# Designing a nanobody against a DUF3892 domain-containing protein

What is the target? It is a DUF3892 domain-containing protein from Algoriphagus, and the sequence shown may be only one domain of it. The binder is a nanobody, numbered sequentially along the chain shown. Structures and binding effects alike are computed from modelled interfaces, not measured.

Target sequence: MTRLRILCCKKFQDSEQKIEITQVGGVNARGEKWAISTKDAVHGIQNGDYEFYIVHEFQELEVLVSEDPEKHLFARGLGYLHNLLEDLPDCP

Starting binder, the first parent sequence: QVQLVESGGGLVQAGDSLRVSCAGSGFDFDSYDLGWFRQAPGKEREFVASITEVGTTYYADSVRGRFTISRDNAESMMYLQMNSLKPEDTAVYYCAARSFPDDDDEGTPKSQYWGQGTQVTVSS

The predicted pose of the binder on its target:
Amino acid sequence: MTRLRILCCKKFQDSEQKIEITQVGGVNARGEKWAISTKDAVHGIQNGDYEFYIVHEFQELEVLVSEDPEKHLFARGLGYLHNLLEDLPDCP
Amino acid sequence: QVQLVESGGGLVQAGDSLRVSCAGSGFDFDSYDLGWFRQAPGKEREFVASITEVGTTYYADSVRGRFTISRDNAESMMYLQMNSLKPEDTAVYYCAARSFPDDDDEGTPKSQYWGQGTQVTVSS
């Protein structure tokens, strides 16, 4: 199992509905950029191939898969109501 | 030898601005997340602001909109611009640097370093 830090994401917001994370990305320990779709990230988590985290206020927060039928990625911090992945910058 | 050295603290009046600085040496500055913490007498150290290796910033709610963190990787400096200071901002301000290795197959430990702190005092 590979543990990766998410540094950026791609977002889609249809009309006035909630923001959807469509892709996540980062830079691995060898300095190589990586990016994968949310679908592939969910699959990797559920298969035990990957574990993802973000760093929020100097603390690691695990990225989880929602229990909704439409699986999505999220990270929640104490005292925050929104998905903290939404605060990441766009991937180049 | 890793060093983090804060400077720029002092005594100011409520409503004033102040910029504190942190100089880093002895490590690969560009590869670290950087942050500011503060500790008032009799209180626990609390998070103030951080900036990731790619420039993403985070702020505690109590300082959001008033404080701005920045980094200058070419000079190995981090800054905290503090505007609209309040007496409750009075504290010793510490800079911190922390690495977050992505691949733990190598067993690389996380590292975190602290400065000695600089006193900021805001009088009413």
């Amino acid at each position: 199992m590979t543990r990766l830090r998410i540094l950026c994401c791609k977002k889609f917001q249809d009309s006035e509905q909630k923001i959807e994370i469509t892709q996540v990305g980062g830079v691995n320990a060898r300095g190589e950029k990586w990016a994968i779709s949310t679908k592939d990230a969910v699959h990797g988590i559920q298969n035990g191939d990957y574990e993802f985290y973000i760093v929020h206020e100097f603390q690691e927060l695990e990225v989880l898969v929602s229990e909704d039928p439409e699986k999505h990625l999220f990270a929640r911090g104490l005292g925050y109501l929104h998905n903290l992945l939404e605060d990441l910058p766009d991937c180049p | 030898q890793v060093q983090l050295v804060e400077s720029g603290g002092g005594l100011v009046q409520a409503g004033d601005s102040l910029r504190v600085s942190c100089a880093g040496s002895g490590f690969d500055f560009d590869s670290y997340d950087l942050g500011w913490f503060r500790q008032a007498p009799g209180k626990e150290r609390e998070f103030v602001a951080s900036i990731t290796e790619v420039g993403t910033t985070y702020y505690a709610d109590s300082v959001r909109g008033r404080f701005t963190i920045s980094r200058d990787n070419a000079e190995s400096m981090m800054y905290l611009q503090m505007n609209s200071l309040k007496p409750e901002d009075t504290a010793v301000y510490y800079c911190a640097a922390r690495s977050f290795p992505d691949d733990d197959d190598e067993g690389t430990p996380k590292s975190q370093y602290w400065g000695q702190g600089t006193q900021v005092t805001v009088s009413s």

What does the site look like? Target strands supply basic Arg3 and Arg5, acidic Glu51 and Glu60, and the less polar Leu7, Tyr53 and Val55. Nearby loops add Ala29, Arg30, Glu57, Phe58 and Pro89. In the starting model, binder Asp33 forms a salt bridge with target Arg5, while binder Phe37, Ser50, Ala96 and Arg98 pack against target Phe58. Binder Tyr58 covers target His56 and Glu57.

## 1. G35A + T52I + P101G + D102P

How does this candidate, with substitutions in all three CDRs, compare with the parent sequence?

Prediction: The combination is strongly damaging, so the parent sequence stays. In the parent, Pro101 makes a backbone H-bond to target Tyr53, and the Asp102 side chain H-bonds to the backbone of target Arg5. Gly35 and Thr52 make only slight contacts. The candidate's interface is not modelled reliably enough to compare. One inference is that proline at 102 hurts because its side chain cannot form an H-bond.

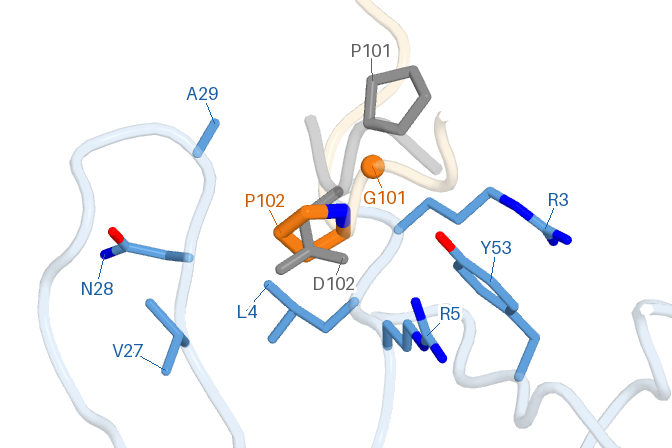
Close-up of P101G and D102P, with the old side chains gray, the new ones orange and target residues including Arg5 and Tyr53 blue. Here and below, any dashes link polar atoms that lie close in one sampled model; the text goes by what most predictions agree on, which may be fewer bonds.

## 2. E53F + D103G + D104E + Q112R

What do one CDR2 and three CDR3 substitutions do together?

Prediction: The predicted effect is strongly positive, and this candidate becomes the parent sequence. Glu53 only grazes target Arg5 and Leu7, whereas Phe53 packs on Leu7. Arg112 packs on target Phe58 and its side chain H-bonds to that residue's backbone; Gln112 had no steady contact. Gly103 and Glu104 touch the target only lightly. A hydrophobic ring plausibly suits Leu7 better than a charged group, but the gain belongs to the set.

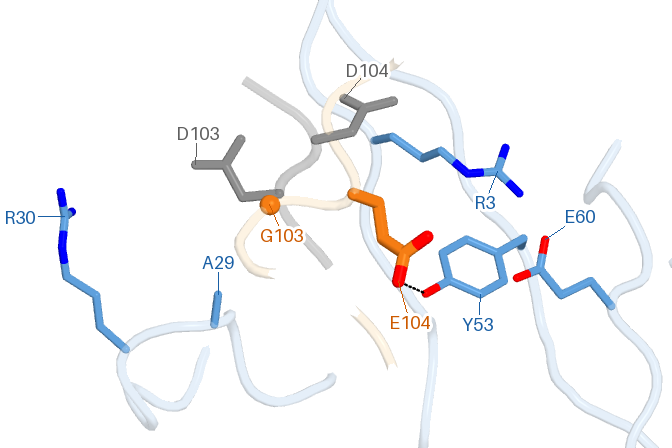
Close-up of D103G and D104E, with target residues including Arg3, Ala29 and Arg30.

## 3. F100A

Does CDR3 position 100 need its large aromatic side chain?

Prediction: The substitution is tolerated, with little predicted change, and the parent sequence is kept. Phe100 packs on target Arg5, Tyr53 and Val55, while Ala100 only brushes Arg5. Binder Arg98 also comes near target Arg5, a like-charge approach. The inference is that the ring's packing contributes little overall in this background.

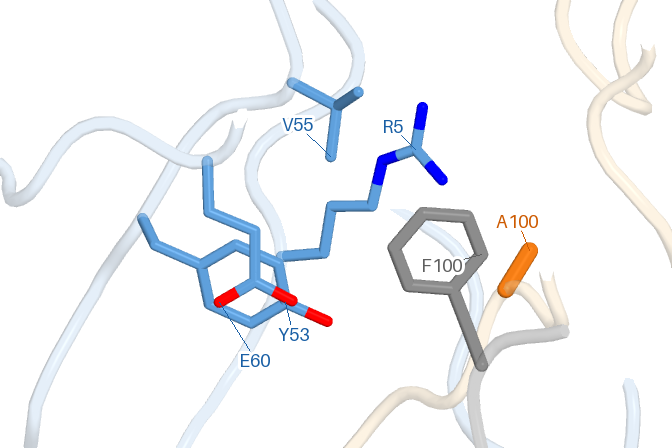
Close-up of F100A, with target residues Arg5, Tyr53, Val55 and Glu60.

## 4. S50D

Can CDR2 position 50 carry a negative charge?

Prediction: In silico, S50D underperforms the parent sequence by a wide margin and is not carried forward. Both Ser50 and Asp50 pack on target Phe58, but around Asp50 the model loses Phe47's packing on Phe58 and Tyr58's contacts with target Val55 and His56. A charged group is probably a poor neighbor for the nonpolar Phe58 ring.

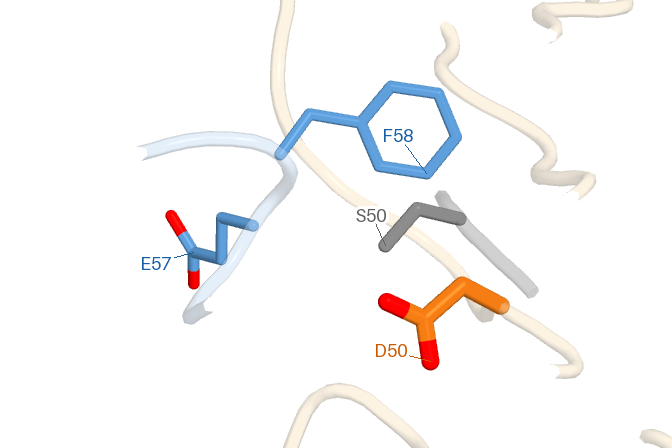
Close-up of S50D, with target residues Glu57 and Phe58.

## 5. R98P

What if the arginine at CDR3 position 98 becomes proline?

Prediction: R98P is predicted to be severely damaging; the parent sequence remains in place. Arg98 packs on target Phe58 and forms a salt bridge with target Glu60. With Pro98, the model gives no trustworthy interface. Proline has no charge to pair with Glu60, which may account for part of the loss.

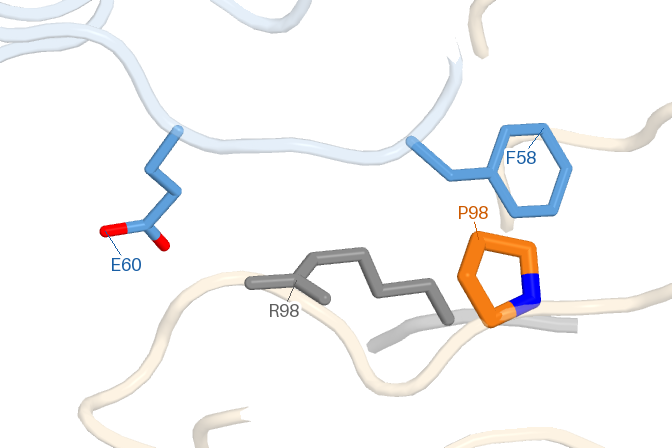
Close-up of R98P, with target residues Phe58 and Glu60.

## 6. L34F + S50T + F100D + D102N

How does a set spanning CDR1, CDR2 and CDR3 fare?

Prediction: The predicted effect is strongly negative, leaving the parent sequence unchanged. In the parent, Leu34 lightly touches target Phe58, Ser50 packs on it, Phe100 packs on target Arg5, Tyr53 and Val55, and Asp102 packs on target Ala29. The candidate's own contacts cannot be read with confidence. Since F100A is tolerated, losing the Phe100 ring is unlikely to explain this result by itself, and no single substitution can be blamed.

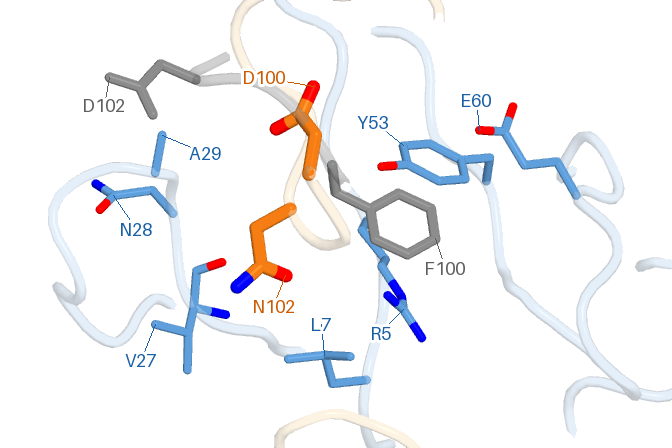
Close-up of F100D and D102N laid onto the earlier design's pose, with target residues including Arg5, Ala29 and Tyr53.

## 7. Y58D + R98K + F100M

Can these CDR2 and CDR3 positions change together?

Prediction: This candidate is predicted to be far worse, and the parent sequence stands. Tyr58 packs on target His56 and Glu57 and uses its side chain to H-bond to the backbone of Val55; Asp58 barely reaches the first two. Lys98 keeps the salt bridge with target Glu60, and Met100 only skims target Val27. Placing Asp58 near the like-charged Glu57 may contribute, though the effects are not separated.

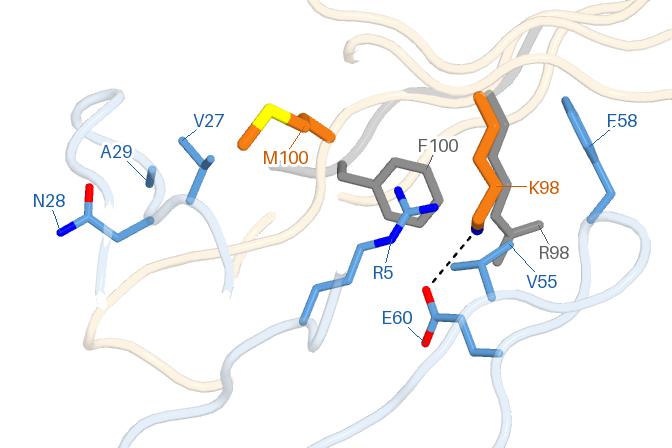
Close-up of R98K and F100M, with target residues including Val27, Phe58 and Glu60.

## 8. T52G + V54L + R98G + D102N

What results from two CDR2 and two CDR3 substitutions?

Prediction: The set is tolerated, with about the same predicted binding, so the parent sequence is retained. Gly98 loses the salt bridge with target Glu60, Leu54 packs less on target Leu7, and Gly52 loses a slight contact. Asn102, however, packs on target Leu4 and its side chain H-bonds to the backbones of Arg5 and Val27. These new polar contacts may offset the losses, which would reconcile this result with the damage from R98P.

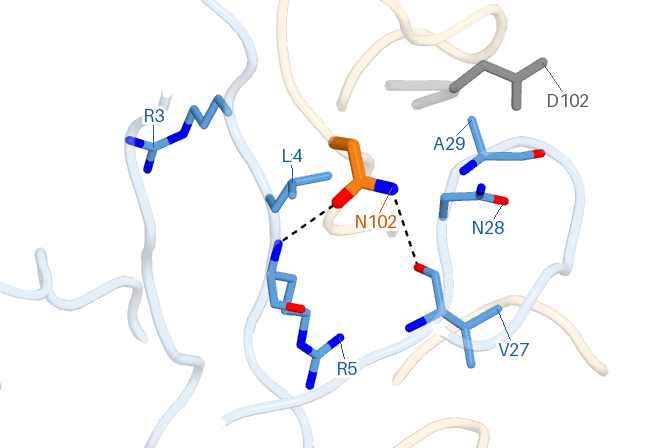
Close-up of D102N with the old binder laid onto the new pose, showing target residues including Leu4, Arg5 and Val27.

## 9. D102Y

Does CDR3 position 102 accept a large aromatic residue?

Prediction: D102Y is strongly damaging in silico and is set aside in favor of the parent sequence. Asp102 packs on target Ala29; Tyr102 packs on Ala29 and on Asn28 as well. The contacts therefore do not explain the loss. Tyrosine's greater bulk is one possible cause.

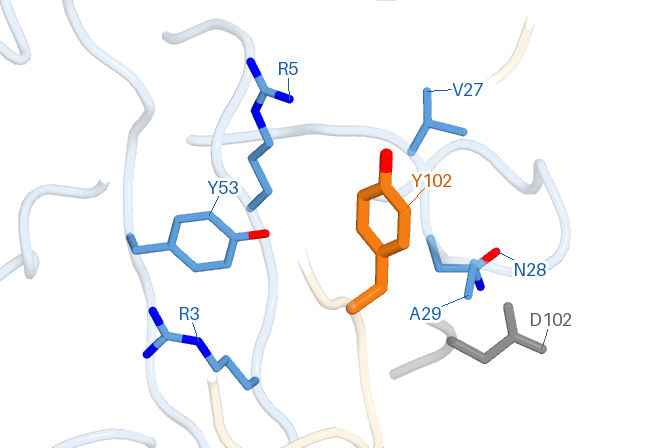
Close-up of D102Y with the old binder laid onto the new pose, showing target residues including Asn28 and Ala29.

## 10. R98L

Can a nonpolar side chain replace Arg98 in CDR3?

Prediction: The parent sequence outperforms this candidate by a large margin and is kept. Leu98 still packs on target Phe58 but cannot form the salt bridge with target Glu60. Phe47's packing on Phe58 and Tyr58's contacts with Val55 and His56 also disappear. The likely lesson is that hydrophobic contact alone does not replace the positive charge here.

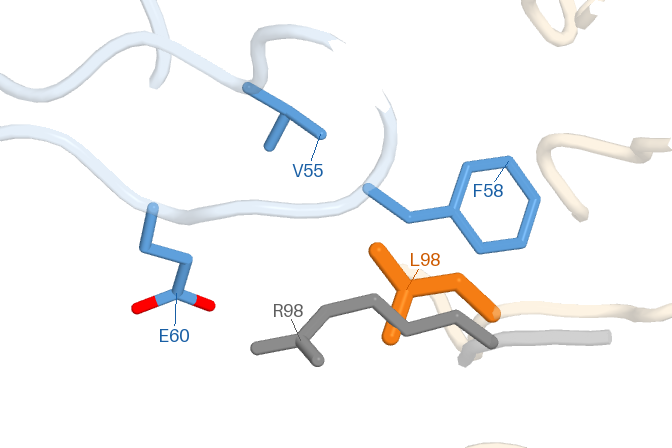
Close-up of R98L, with target residues Val55, Phe58 and Glu60.

## 11. P101T

What does threonine do at CDR3 position 101?

Prediction: P101T is predicted to be advantageous, a plain gain, and becomes the parent sequence. Pro101 has no steady target contact in this background, while Thr101 packs on target Ala29. Phe100 also gains a backbone H-bond to target Arg5, although Arg98 now sits near that like-charged residue. The added packing offers a plausible reason for the gain.

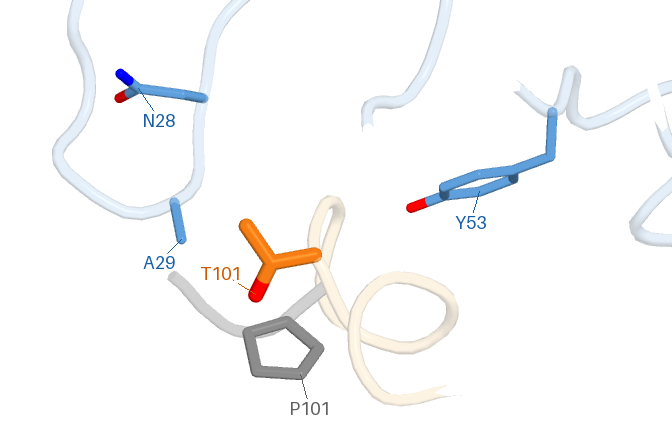
Close-up of P101T with the old binder laid onto the new pose, showing target residues Asn28, Ala29 and Tyr53.

## 12. S31A + S99F + K110P

How do one CDR1 and two CDR3 substitutions score together?

Prediction: The candidate outperforms the parent sequence in silico, a plain gain, and replaces it. Positions 31 and 99 have no steady target contact before or after. Lys110 gives up a salt bridge with target Glu60, and Pro110 barely touches that residue. The listed contacts do not explain the improvement, nor do they show which substitution matters.

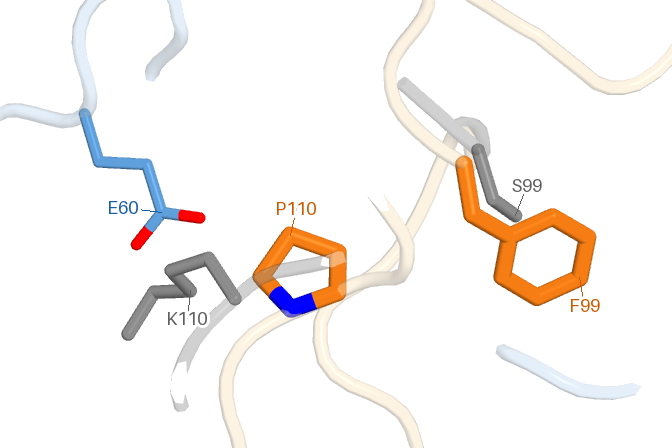
Close-up of S99F and K110P, with target residue Glu60.

## 13. G35L + Y58H + R98H + T101S

Can four positions across the CDRs change at once?

Prediction: The predicted effect is strongly negative, and the parent sequence continues. There, Tyr58 packs on target His56 and Glu57, Arg98 pairs with target Glu60, Thr101 packs on target Ala29, and Gly35 just touches target Phe58. The new interface is too uncertain to interpret. Histidine, often neutral, may be a weaker partner for Glu60 than arginine.

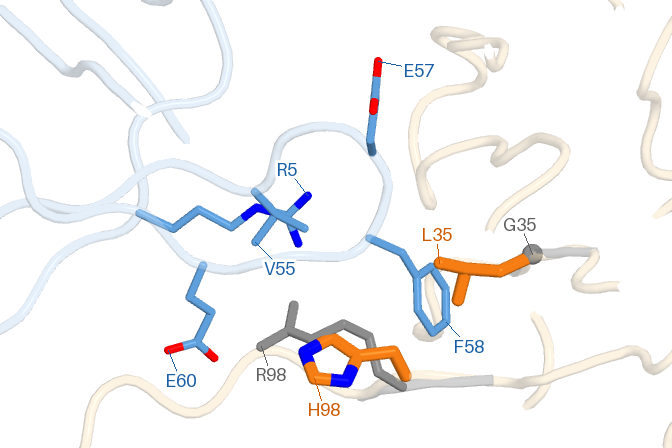
Close-up of G35L and R98H laid onto the earlier design's pose, with target residues including Phe58 and Glu60.

## 14. Y58N

Is a small polar side chain enough at CDR2 position 58?

Prediction: Y58N is predicted to be damaging, a plain loss, so it is not adopted. Asn58 barely touches target His56 and Glu57, where Tyr58 packs. Phe47 also loses its packing on target Phe58, despite a new salt bridge between binder Arg112 and target Glu60. Asparagine probably covers too little surface without an aromatic ring.

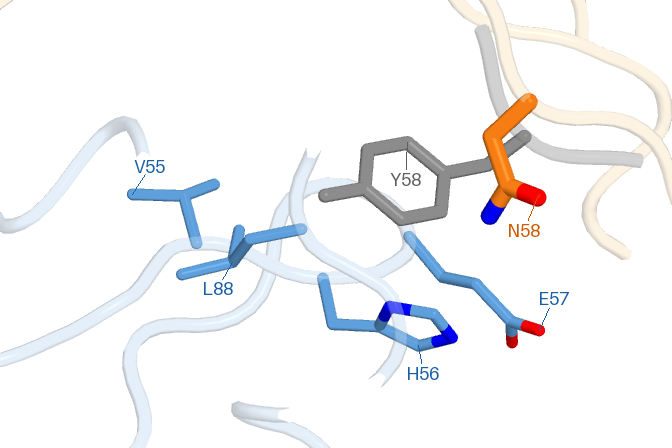
Close-up of Y58N, with target residues Val55, His56, Glu57 and Leu88.

## 15. T52A + F53L + Y58S

What if three CDR2 side chains shrink together?

Prediction: The candidate falls far below the parent sequence in silico, and the parent is retained. Leu53 makes weaker contact with target Leu7 than Phe53 does, and Ser58 barely touches target His56 and Glu57. Ala52, like Thr52, only grazes target Arg5. Reduced side-chain coverage is a reasonable inference, with the shares of blame unresolved.

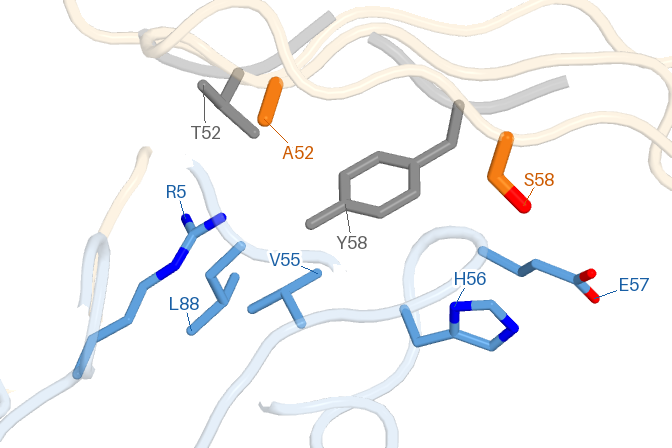
Close-up of T52A and Y58S, with target residues including Arg5, His56 and Glu57.

## 16. F53S

What does CDR2 position 53 lose when its ring becomes a small polar group?

Prediction: F53S is strongly damaging, and the parent sequence is unchanged. Phe53 packs on target Leu7, but Ser53 has no steady contact. Thr56 also loses packing on target Pro89, while new backbone H-bonds from Thr101 to Tyr53 and from Gly103 to Arg3 do not rescue the prediction. Serine likely offers too little hydrophobic surface for Leu7.

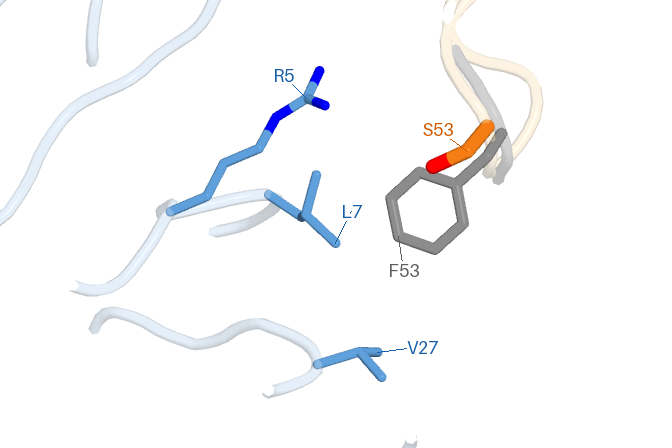
Close-up of F53S, with target residues Arg5, Leu7 and Val27.

## 17. G35Y + Y58W + F100Y + E106P

Can larger or altered side chains be combined in the three CDRs?

Prediction: This combination is predicted to be far worse, so the parent sequence holds. Its Gly35 barely touches target Phe58, Tyr58 packs on His56 and Glu57, Phe100 packs on Ala29, and Glu106 lies near the like-charged Glu51. The candidate has no dependable modelled interface. Tyrosine's bulk at 35 may crowd the site, but the set does not isolate it.

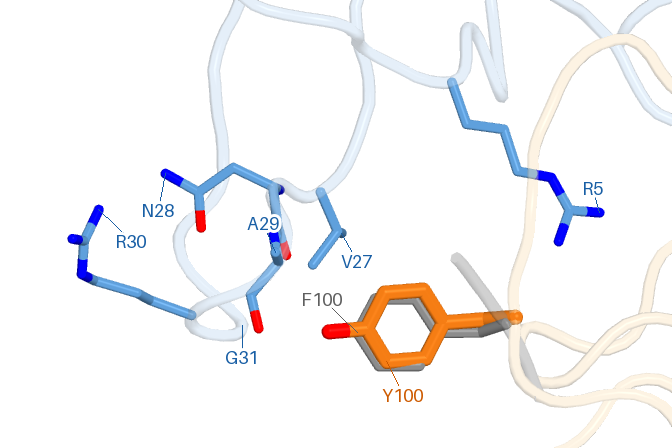
Close-up of F100Y laid onto the earlier design's pose, with target residues including Arg5, Ala29 and Arg30.

## 18. T101V + E104Y + E106H

How do three CDR3 substitutions affect the interface?

Prediction: The set is strongly damaging in silico, and the parent sequence is retained. Glu104 packs on target Ala29 and forms a salt bridge with target Arg30; Tyr104 has no steady contact. Val101 touches Ala29 only lightly, and His106 removes the like-charge approach to target Glu51. Losing the negative charge opposite Arg30 may matter most, though the substitutions were not tested apart.

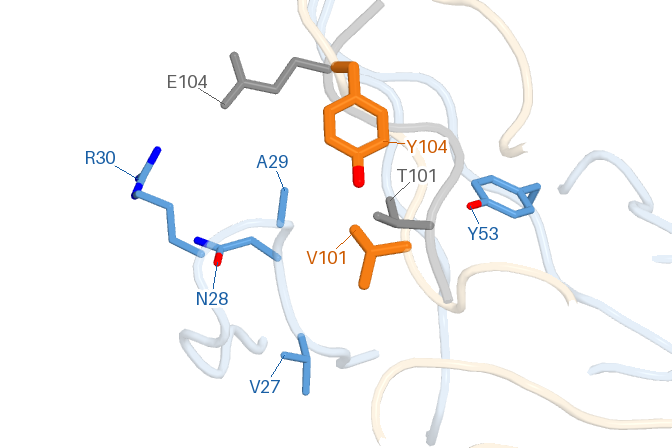
Close-up of T101V and E104Y, with target residues including Ala29, Arg30 and Tyr53.

## Which sequence is best overall?

The best candidate is the parent sequence established by S31A + S99F + K110P, which also carries P101T and E53F + D103G + D104E + Q112R. It is predicted to be far better than the starting binder, with a confidently modelled interface.

Final binder sequence: QVQLVESGGGLVQAGDSLRVSCAGSGFDFDAYDLGWFRQAPGKEREFVASITFVGTTYYADSVRGRFTISRDNAESMMYLQMNSLKPEDTAVYYCAARFFTDGEDEGTPPSRYWGQGTQVTVSS

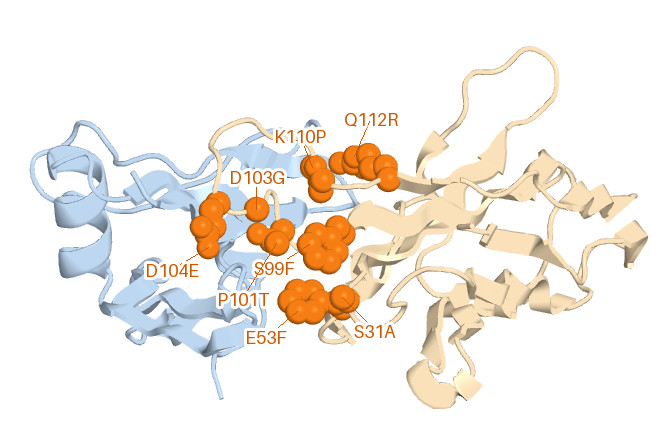
The whole final complex, with the target pale blue, the binder pale orange and the side chains that differ from the start shown as orange spheres.

## What does this target want from a binder?

The predictions favor a large hydrophobic side chain at binder position 53, against target Leu7: phenylalanine serves, and serine alone is strongly damaging. At 58 they favor tyrosine over target His56 and Glu57. Asparagine alone is damaging there, and every other replacement appears only in losing sets.

Around target Phe58 and Glu60, arginine at 98 combines packing with a positive charge. Proline and leucine each fail alone, although glycine is tolerated in one combination. Position 50 favors small, uncharged serine over aspartate.

Near target Ala29 and Arg30, threonine at 101 improves on proline, and glutamate at 104 supplies a fitting negative charge, though its value is never isolated. Position 102 favors aspartate over tyrosine; asparagine has mixed results in combinations. The ring at 100 appears dispensable, at least in the background where alanine was tested.

What should be avoided? The predictions speak against a negative charge at 50, loss of the ring at 53 or 58, and nonpolar replacements for Arg98 made alone. Binder Asp33, paired with target Arg5, and Phe37, Phe47 and Ala96, packed around target Phe58, also belong to the final interface, but their substitution remains untested.